Scientist: The target is the YbjN domain-containing protein: MSTVQTFDRNMIKNYLDSKQSWKYLQDQNGNFVVEFARDEDTGCELSLWMTVEGENKSIYAVRVYSDKRISKKDWGRAMKLCNEWNAHKRWGKAFLHINNPDTDTTAQILVEEEIDLETGIHQELLNDFTNTVFVSANNFWTEAHQKGGF

The starting binder is this nanobody: EVQLVESGGGVVQPGRSLRLSCAASGFSIIFYSMHWVRQAPGKGLEWIGNILFSGGTNYNPSLKSLVTISRDDSTNTLYLQMNSLRAEDTAIYYCAREELKPGGSSPEDLDSWGKGTLVTVSS

A model of the two together, with the target as the first chain:
Amino acid sequence: MSTVQTFDRNMIKNYLDSKQSWKYLQDQNGNFVVEFARDEDTGCELSLWMTVEGENKSIYAVRVYSDKRISKKDWGRAMKLCNEWNAHKRWGKAFLHINNPDTDTTAQILVEEEIDLETGIHQELLNDFTNTVFVSANNFWTEAHQKGGF
Amino acid sequence: EVQLVESGGGVVQPGRSLRLSCAASGFSIIFYSMHWVRQAPGKGLEWIGNILFSGGTNYNPSLKSLVTISRDDSTNTLYLQMNSLRAEDTAIYYCAREELKPGGSSPEDLDSWGKGTLVTVSS
Repeated sequence: MSTVQTFDRNMIKNYLDSKQSWKYLQDQNGNFVVEFARDEDTGCELSLWMTVEGENKSIYAVRVYSDKRISKKDWGRAMKLCNEWNAHKRWGKAFLHINNPDTDTTAQILVEEEIDLETGIHQELLNDFTNTVFVSANNFWTEAHQKGGF
Repeated sequence: EVQLVESGGGVVQPGRSLRLSCAASGFSIIFYSMHWVRQAPGKGLEWIGNILFSGGTNYNPSLKSLVTISRDDSTNTLYLQMNSLRAEDTAIYYCAREELKPGGSSPEDLDSWGKGTLVTVSS
């Protein structure tokens, strides 16, 4: 039975435990991670990070990182790809993350979503939210790899 | 204390195969992503591949057909199988443990390294 619950790390654990083949770890800060081997469609290794953030520990953040590093010569092209993705896709905010644009020679693209769960959430909705970000990240990288030249 | 010790290096003829071992202590390798990296004389570091804590493997595309990474959970040992060795495979081979953090994958994110084992491929 799906009911509104106070959001906490146990709800994330419930989602991950429901995944038959996913082996996950929890880091020293209580963040959950799943790593996925590189496949032909995405051309990259993905990692799914699920974190609890904010002063009241009510913000659920789902972030997908890859092992792809974007050379500086391709940053403009990457930013355009992310902008077109965000303009035309409902889910999965994609952006090029550059720590120091004056000195860095590579950057990463992140695909993420955050949601403030101060008022609670159904377990099923948390599961759907998390799945949606992961699927969106896979679709993003498939397009980036197969059509975008990344 | 976290330690990684590579072994199995030596002089080998071109075309032969070689298996390198990396004995880990102070942690369990099944909870970390583990990497093989090599450095040829006078060259920079070259990533060979990894094995994820989930068991999946990834390889440098230029080496994919020549190498296989595996692990033995019961002996806490990581392996690198290399086939059809060539003179350009002469290098010091290192195993390393990946720091568990968002966005890690660069050499700076490999928080523990072995001392390496030398492989020399010569006729």

All structures and outcomes here are computed, and none is confirmed by experiment.

Take F to Y at position 53, in CDR2, where the phenylalanine rests against the target's Y24, L25, V33, V34 and E35. Does this mutant show enhanced predicted affinity over the starting design?

Colleague: No, predicted affinity is diminished, so the start remains the running best. The mutant cannot be placed reliably on the target, which leaves its contacts unknown. The added hydroxyl may be hard to accommodate on this largely nonpolar patch.

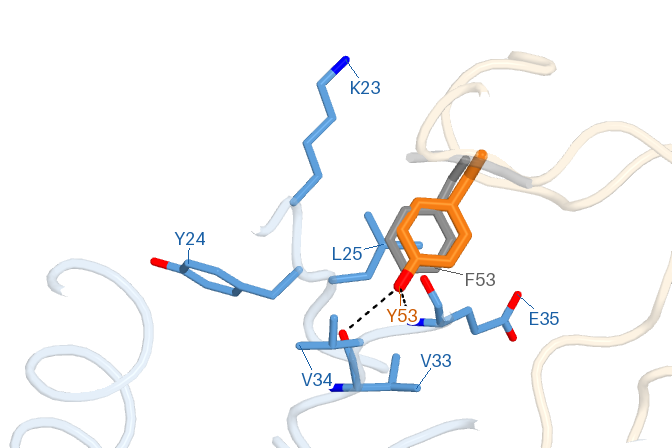
F to Y at position 53, with the old side chain gray, the new one orange, and target residues, including Y24, L25, V33 and E35, blue. Only one of the repeated predictions is pictured each time, with dashes for its possible hydrogen bonds; the text goes by what most predictions agree on, which may be fewer bonds.

Scientist: In CDR3, the binder's E98 sits near the target's E35, another negative charge. Is E to R at position 98 a gain-of-affinity replacement?

Colleague: Yes, predicted affinity improves, and this becomes the running best. R98 forms salt bridges with both E35 and E45 of the target. Reversing the charge probably helps twice, by removing a repulsion and by adding an attraction to two acidic side chains.

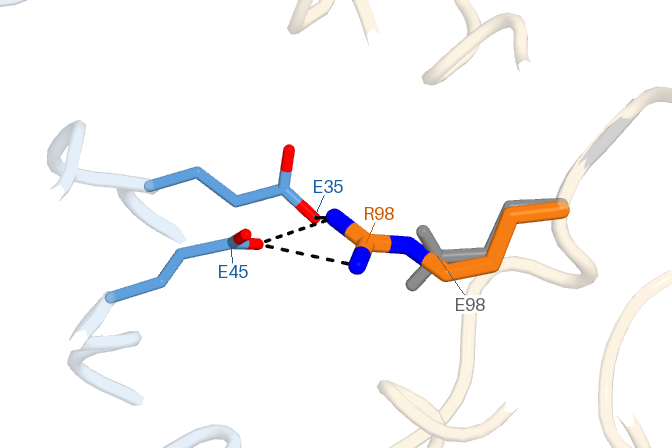
E to R at position 98, with target residues E35 and E45.

Scientist: Say we engineer S to L at position 105, where the CDR3 serine lies against the target's D67. Gain, loss, or no real change in binding?

Colleague: A predicted gain, so L105 joins R98 in the running best. The leucine keeps the contact with D67 and also reaches the target's E45, L46, S47, Y65 and S66. It likely covers surface that serine is too short to reach. Even polar residues have carbon atoms against which a leucine can settle.

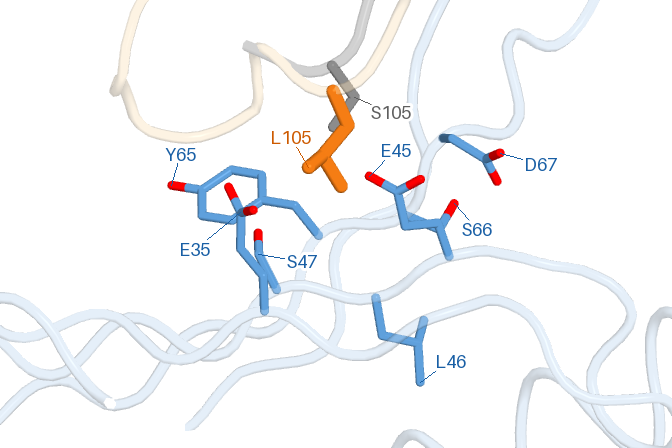
S to L at position 105, with target residues including E45, S47, Y65, S66 and D67.

Scientist: P102, also in CDR3, sits against the target's W49 and Y65. Does P to Y at position 102 undermine what the running best already does well?

Colleague: Yes, modelled binding falls sharply, and proline stays. The tyrosine still touches both rings, adds the target's T51 and hydrogen bonds to its R63. However, the backbone of the binder's G103 loses its hydrogen bond to the target's R69. Proline restricts the backbone, so it may hold a loop shape worth more than the added contacts.

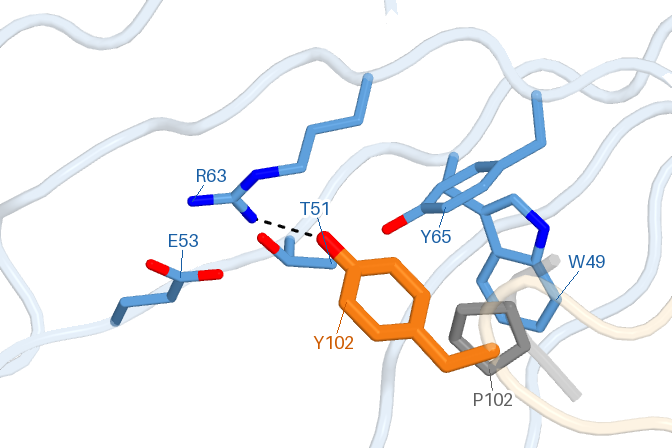
P to Y at position 102, with target residues including W49, T51, R63 and Y65.

Scientist: True or false: P to L at position 102, at that same contact with W49 and Y65, changes binding very little compared with the running best.

Colleague: False; predicted binding deteriorates greatly. Leucine touches the same two target residues, so the contacts don't explain the loss. It suggests that being nonpolar is not enough here.

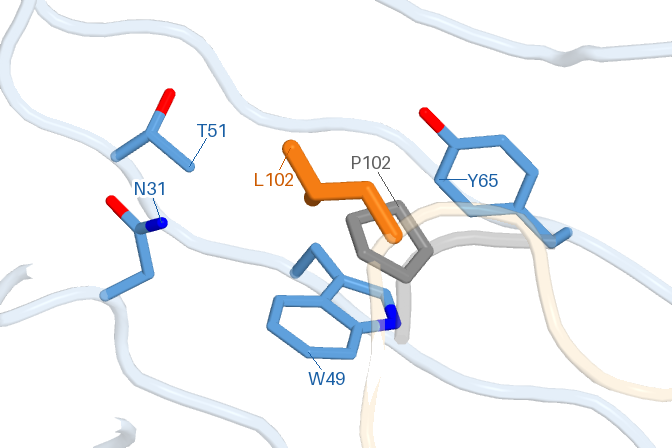
P to L at position 102, with target residues N31, W49, T51 and Y65.

Scientist: I'm deciding whether to order the mutant with F in place of that proline. Does P to F at position 102 bind better or worse than the running best?

Colleague: Worse; computed binding drops, though less steeply than with tyrosine or leucine. Phenylalanine meets the target's W49, T51 and Y65. Again a wider set of contacts fails to make up for proline, which points to its compact ring or its hold on the backbone.

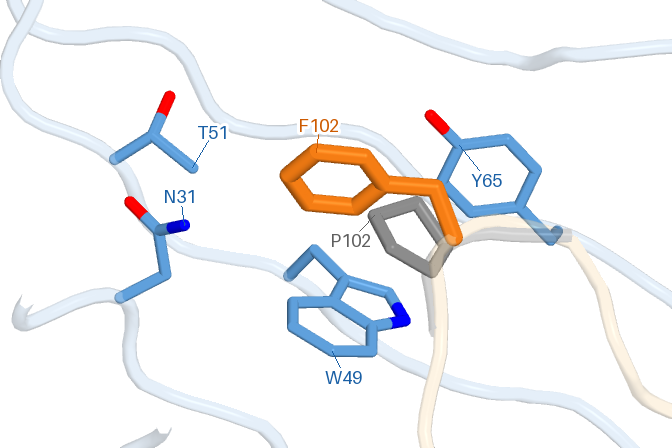
P to F at position 102, with target residues N31, W49, T51 and Y65.

Scientist: Next door, the binder's K101 only grazes the target's W49. Does K to F at position 101 give enhanced affinity over the running best?

Colleague: No, predicted affinity is greatly diminished, and lysine stays. No trustworthy bound arrangement emerges, so there are no new contacts to explain it. A nearby tryptophan is no guarantee that an added aromatic ring will find a partner.

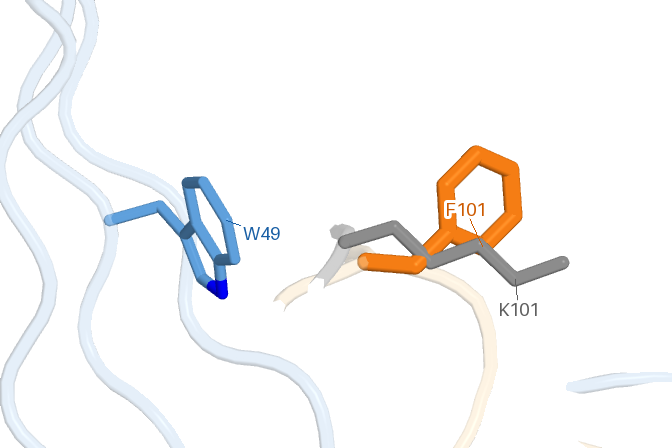
K to F at position 101, with target residue W49.

Scientist: In CDR2, T57 makes only glancing contact with the target's A37. Is T to V at position 57 a replacement that gains affinity?

Colleague: No, predicted affinity is essentially unchanged, and the running best keeps threonine. Valine brushes A37 just as lightly. The two side chains are similar in shape, and exchanging a hydroxyl for a methyl probably matters little at the edge of the interface.

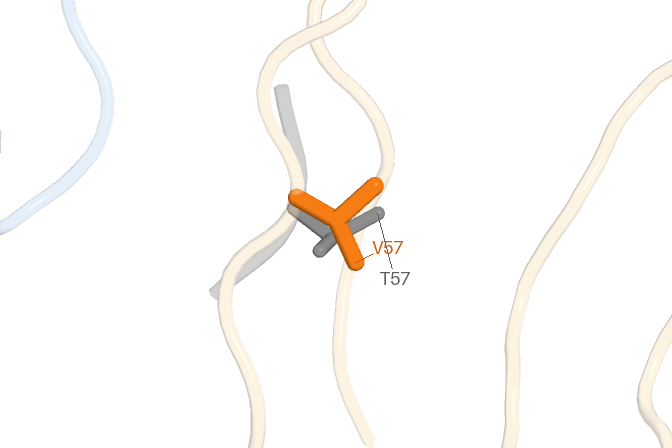
T to V at position 57, with no target residue close enough to be drawn.

Scientist: The binder's N50, in CDR2, hydrogen bonds to the target's E45. Suppose we put in N to R at position 50. Gain, loss, or no real change?

Colleague: A large predicted loss, so asparagine stays. The complex is too uncertain for its contacts to be read. Arginine near a glutamate sounds attractive, but the binder's R98 already pairs with E45, and a second long, positive side chain might crowd or repel it.

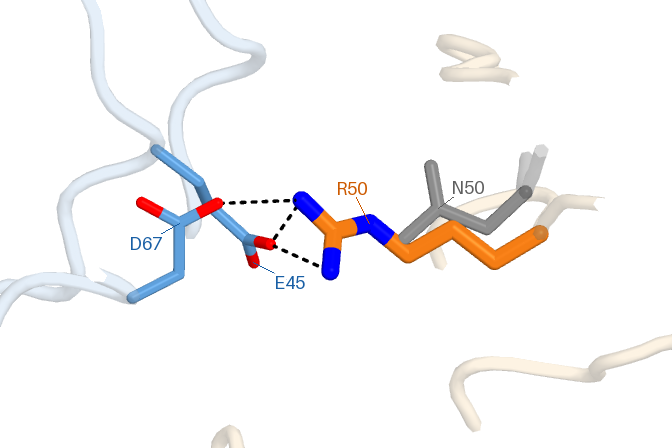
N to R at position 50, with target residues E45 and D67.

Scientist: Back to the proline that lies against the target's W49 and Y65. Does P to H at position 102 undermine the running best?

Colleague: Yes, it severely undermines predicted binding. Histidine keeps both contacts and adds a hydrogen bond to Y65, so the contacts offer no explanation. Aromatic, aliphatic and polar replacements all fall short here, consistent with the loop depending on proline's geometry.

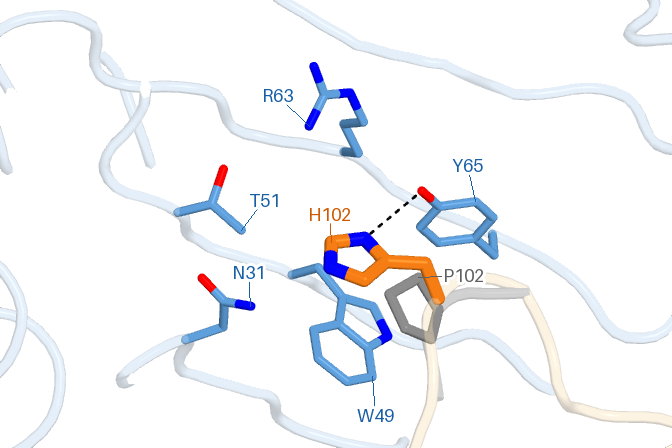
P to H at position 102, with target residues including W49, R63 and Y65.

Scientist: In CDR1, F31 leans on the target's L25. True or false: F to R at position 31 makes very little difference to binding.

Colleague: False; predicted binding improves, and R31 is carried forward with R98 and L105. Arginine still lies against L25 and adds a hydrogen bond to the backbone of the target's Q26. Its carbon stem seems to stand in for the ring, while its tip makes a polar contact that phenylalanine cannot.

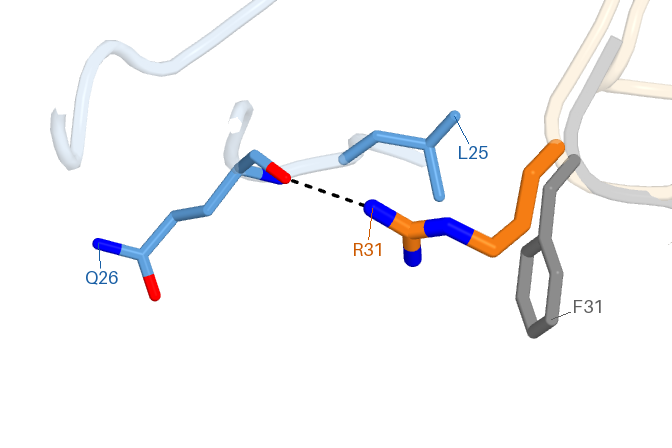
F to R at position 31, with target residues L25 and Q26.

Scientist: The backbone of G103 in CDR3 now hydrogen bonds to the target's R69 and Q108. If I order G to Y at position 103, should I expect better or worse binding than the running best?

Colleague: Much worse, by the prediction, so glycine stays. Tyrosine gains contact with the target's Y65, but both backbone bonds disappear, as does the hydrogen bond from the binder's S106 to R69. Having no side chain probably lets glycine turn and approach the target in a way that tyrosine cannot.

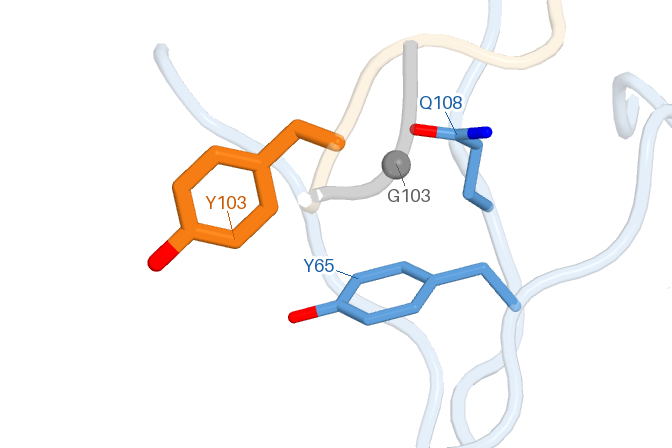
G to Y at position 103, with target residues Y65 and Q108.

Scientist: S54 in CDR2 just skims the target's K23 and E35. Does S to E at position 54 enhance affinity over the running best?

Colleague: No, computed affinity is much diminished, and serine stays. The glutamate rests against K23 without forming a salt bridge. That contact alone doesn't account for the loss, though bringing a negative charge near E35 could be costly.

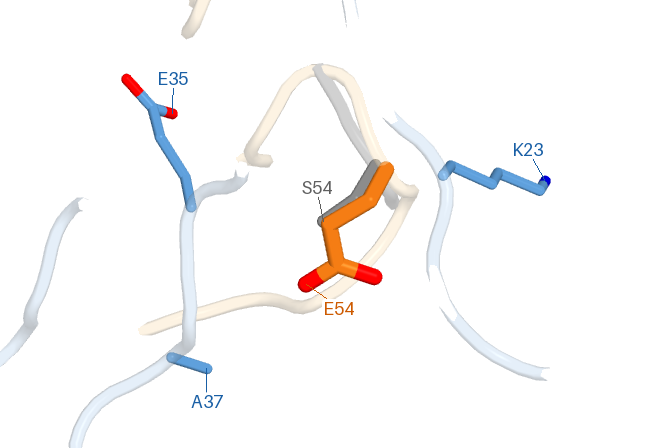
S to E at position 54, with target residues K23, E35 and A37.

Scientist: The binder's F53 still covers the target's Y24, L25, V33, V34 and E35. Is K a gain there? That is, does F to K at position 53 raise affinity?

Colleague: No, it sharply reduces predicted affinity, and the mutant has no dependable placement on the target. Although E35 is close, a flexible, charged lysine is probably a poor substitute for a flat ring on this mostly hydrophobic surface.

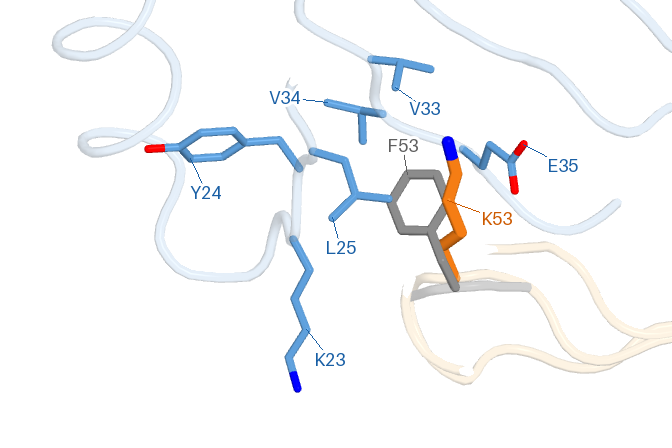
F to K at position 53, laid onto the earlier design's pose, with target residues including Y24, L25, V33 and E35.

Scientist: Say we engineer F to Y at position 53 again, on that same patch, now that the binder carries R31, R98 and L105. Gain, loss, or no real change?

Colleague: A large loss in modelled binding. Tyrosine hydrogen bonds to the target's backbone at K23, V33 and E35 and lies against K23, L25 and E35, but no longer nestles against Y24, V33 or V34. Elsewhere, the binder's N50 gains a hydrogen bond to the target's E45, while its S54 and N58 gain contact with K23 and E45 respectively. With both tyrosine and lysine, the likely lesson is that polar groups cannot repay the loss of phenylalanine's nonpolar fit.

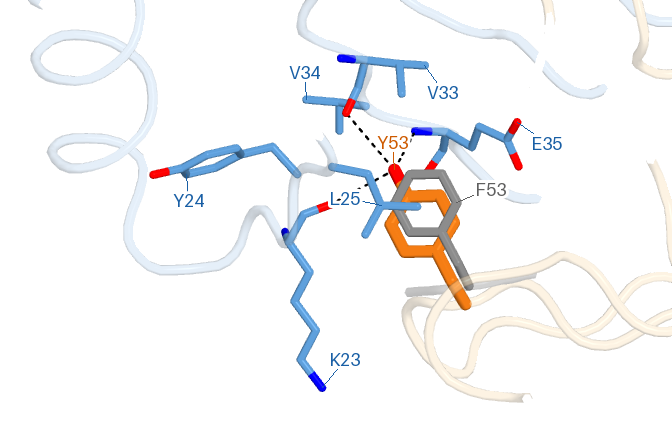
F to Y at position 53, with target residues K23, Y24, L25, V33, V34 and E35.

Scientist: Which design is best overall?

Colleague: The one combining F to R at position 31, E to R at position 98 and S to L at position 105. It is predicted to bind far better than the start, and its interface is modelled with confidence.

Its sequence is: EVQLVESGGGVVQPGRSLRLSCAASGFSIIRYSMHWVRQAPGKGLEWIGNILFSGGTNYNPSLKSLVTISRDDSTNTLYLQMNSLRAEDTAIYYCARRELKPGGLSPEDLDSWGKGTLVTVSS

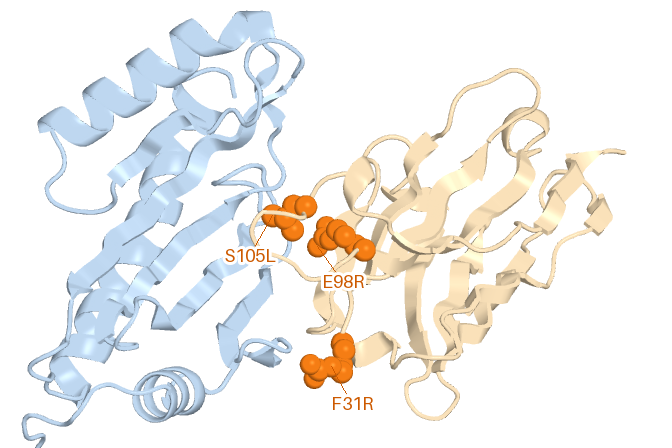
The whole final complex, with the target pale blue, the binder pale orange, and the side chains that differ from the start as orange spheres.

Scientist: What does this target want from a binder?

Colleague: In CDR1, the predictions favor arginine at position 31, touching the target's L25 and bonding to its Q26 backbone. In CDR2, they favor phenylalanine at position 53 on the patch around the target's L25 and V33. The binder's L52 and N58, neither of which is varied, add contacts around the target's A37 and E45.

In CDR3, they favor a positive arginine at position 98 for the target's E35 and E45, proline at 102 against its W49 and Y65, glycine at 103 for backbone bonds to its R69 and Q108, and a nonpolar leucine at 105 across its S47, Y65, S66 and D67. The binder's L100 also covers V33 and W49, while its S106 and D109 engage R69.

The predictions argue against replacing the binder's P102, adding a bulky ring at 101 or 103, putting polar groups at 53, placing arginine at 50, or having glutamate at 54 or 98, near the target's E35. Added contacts appear to help most when they leave the existing nonpolar fit and loop shape intact.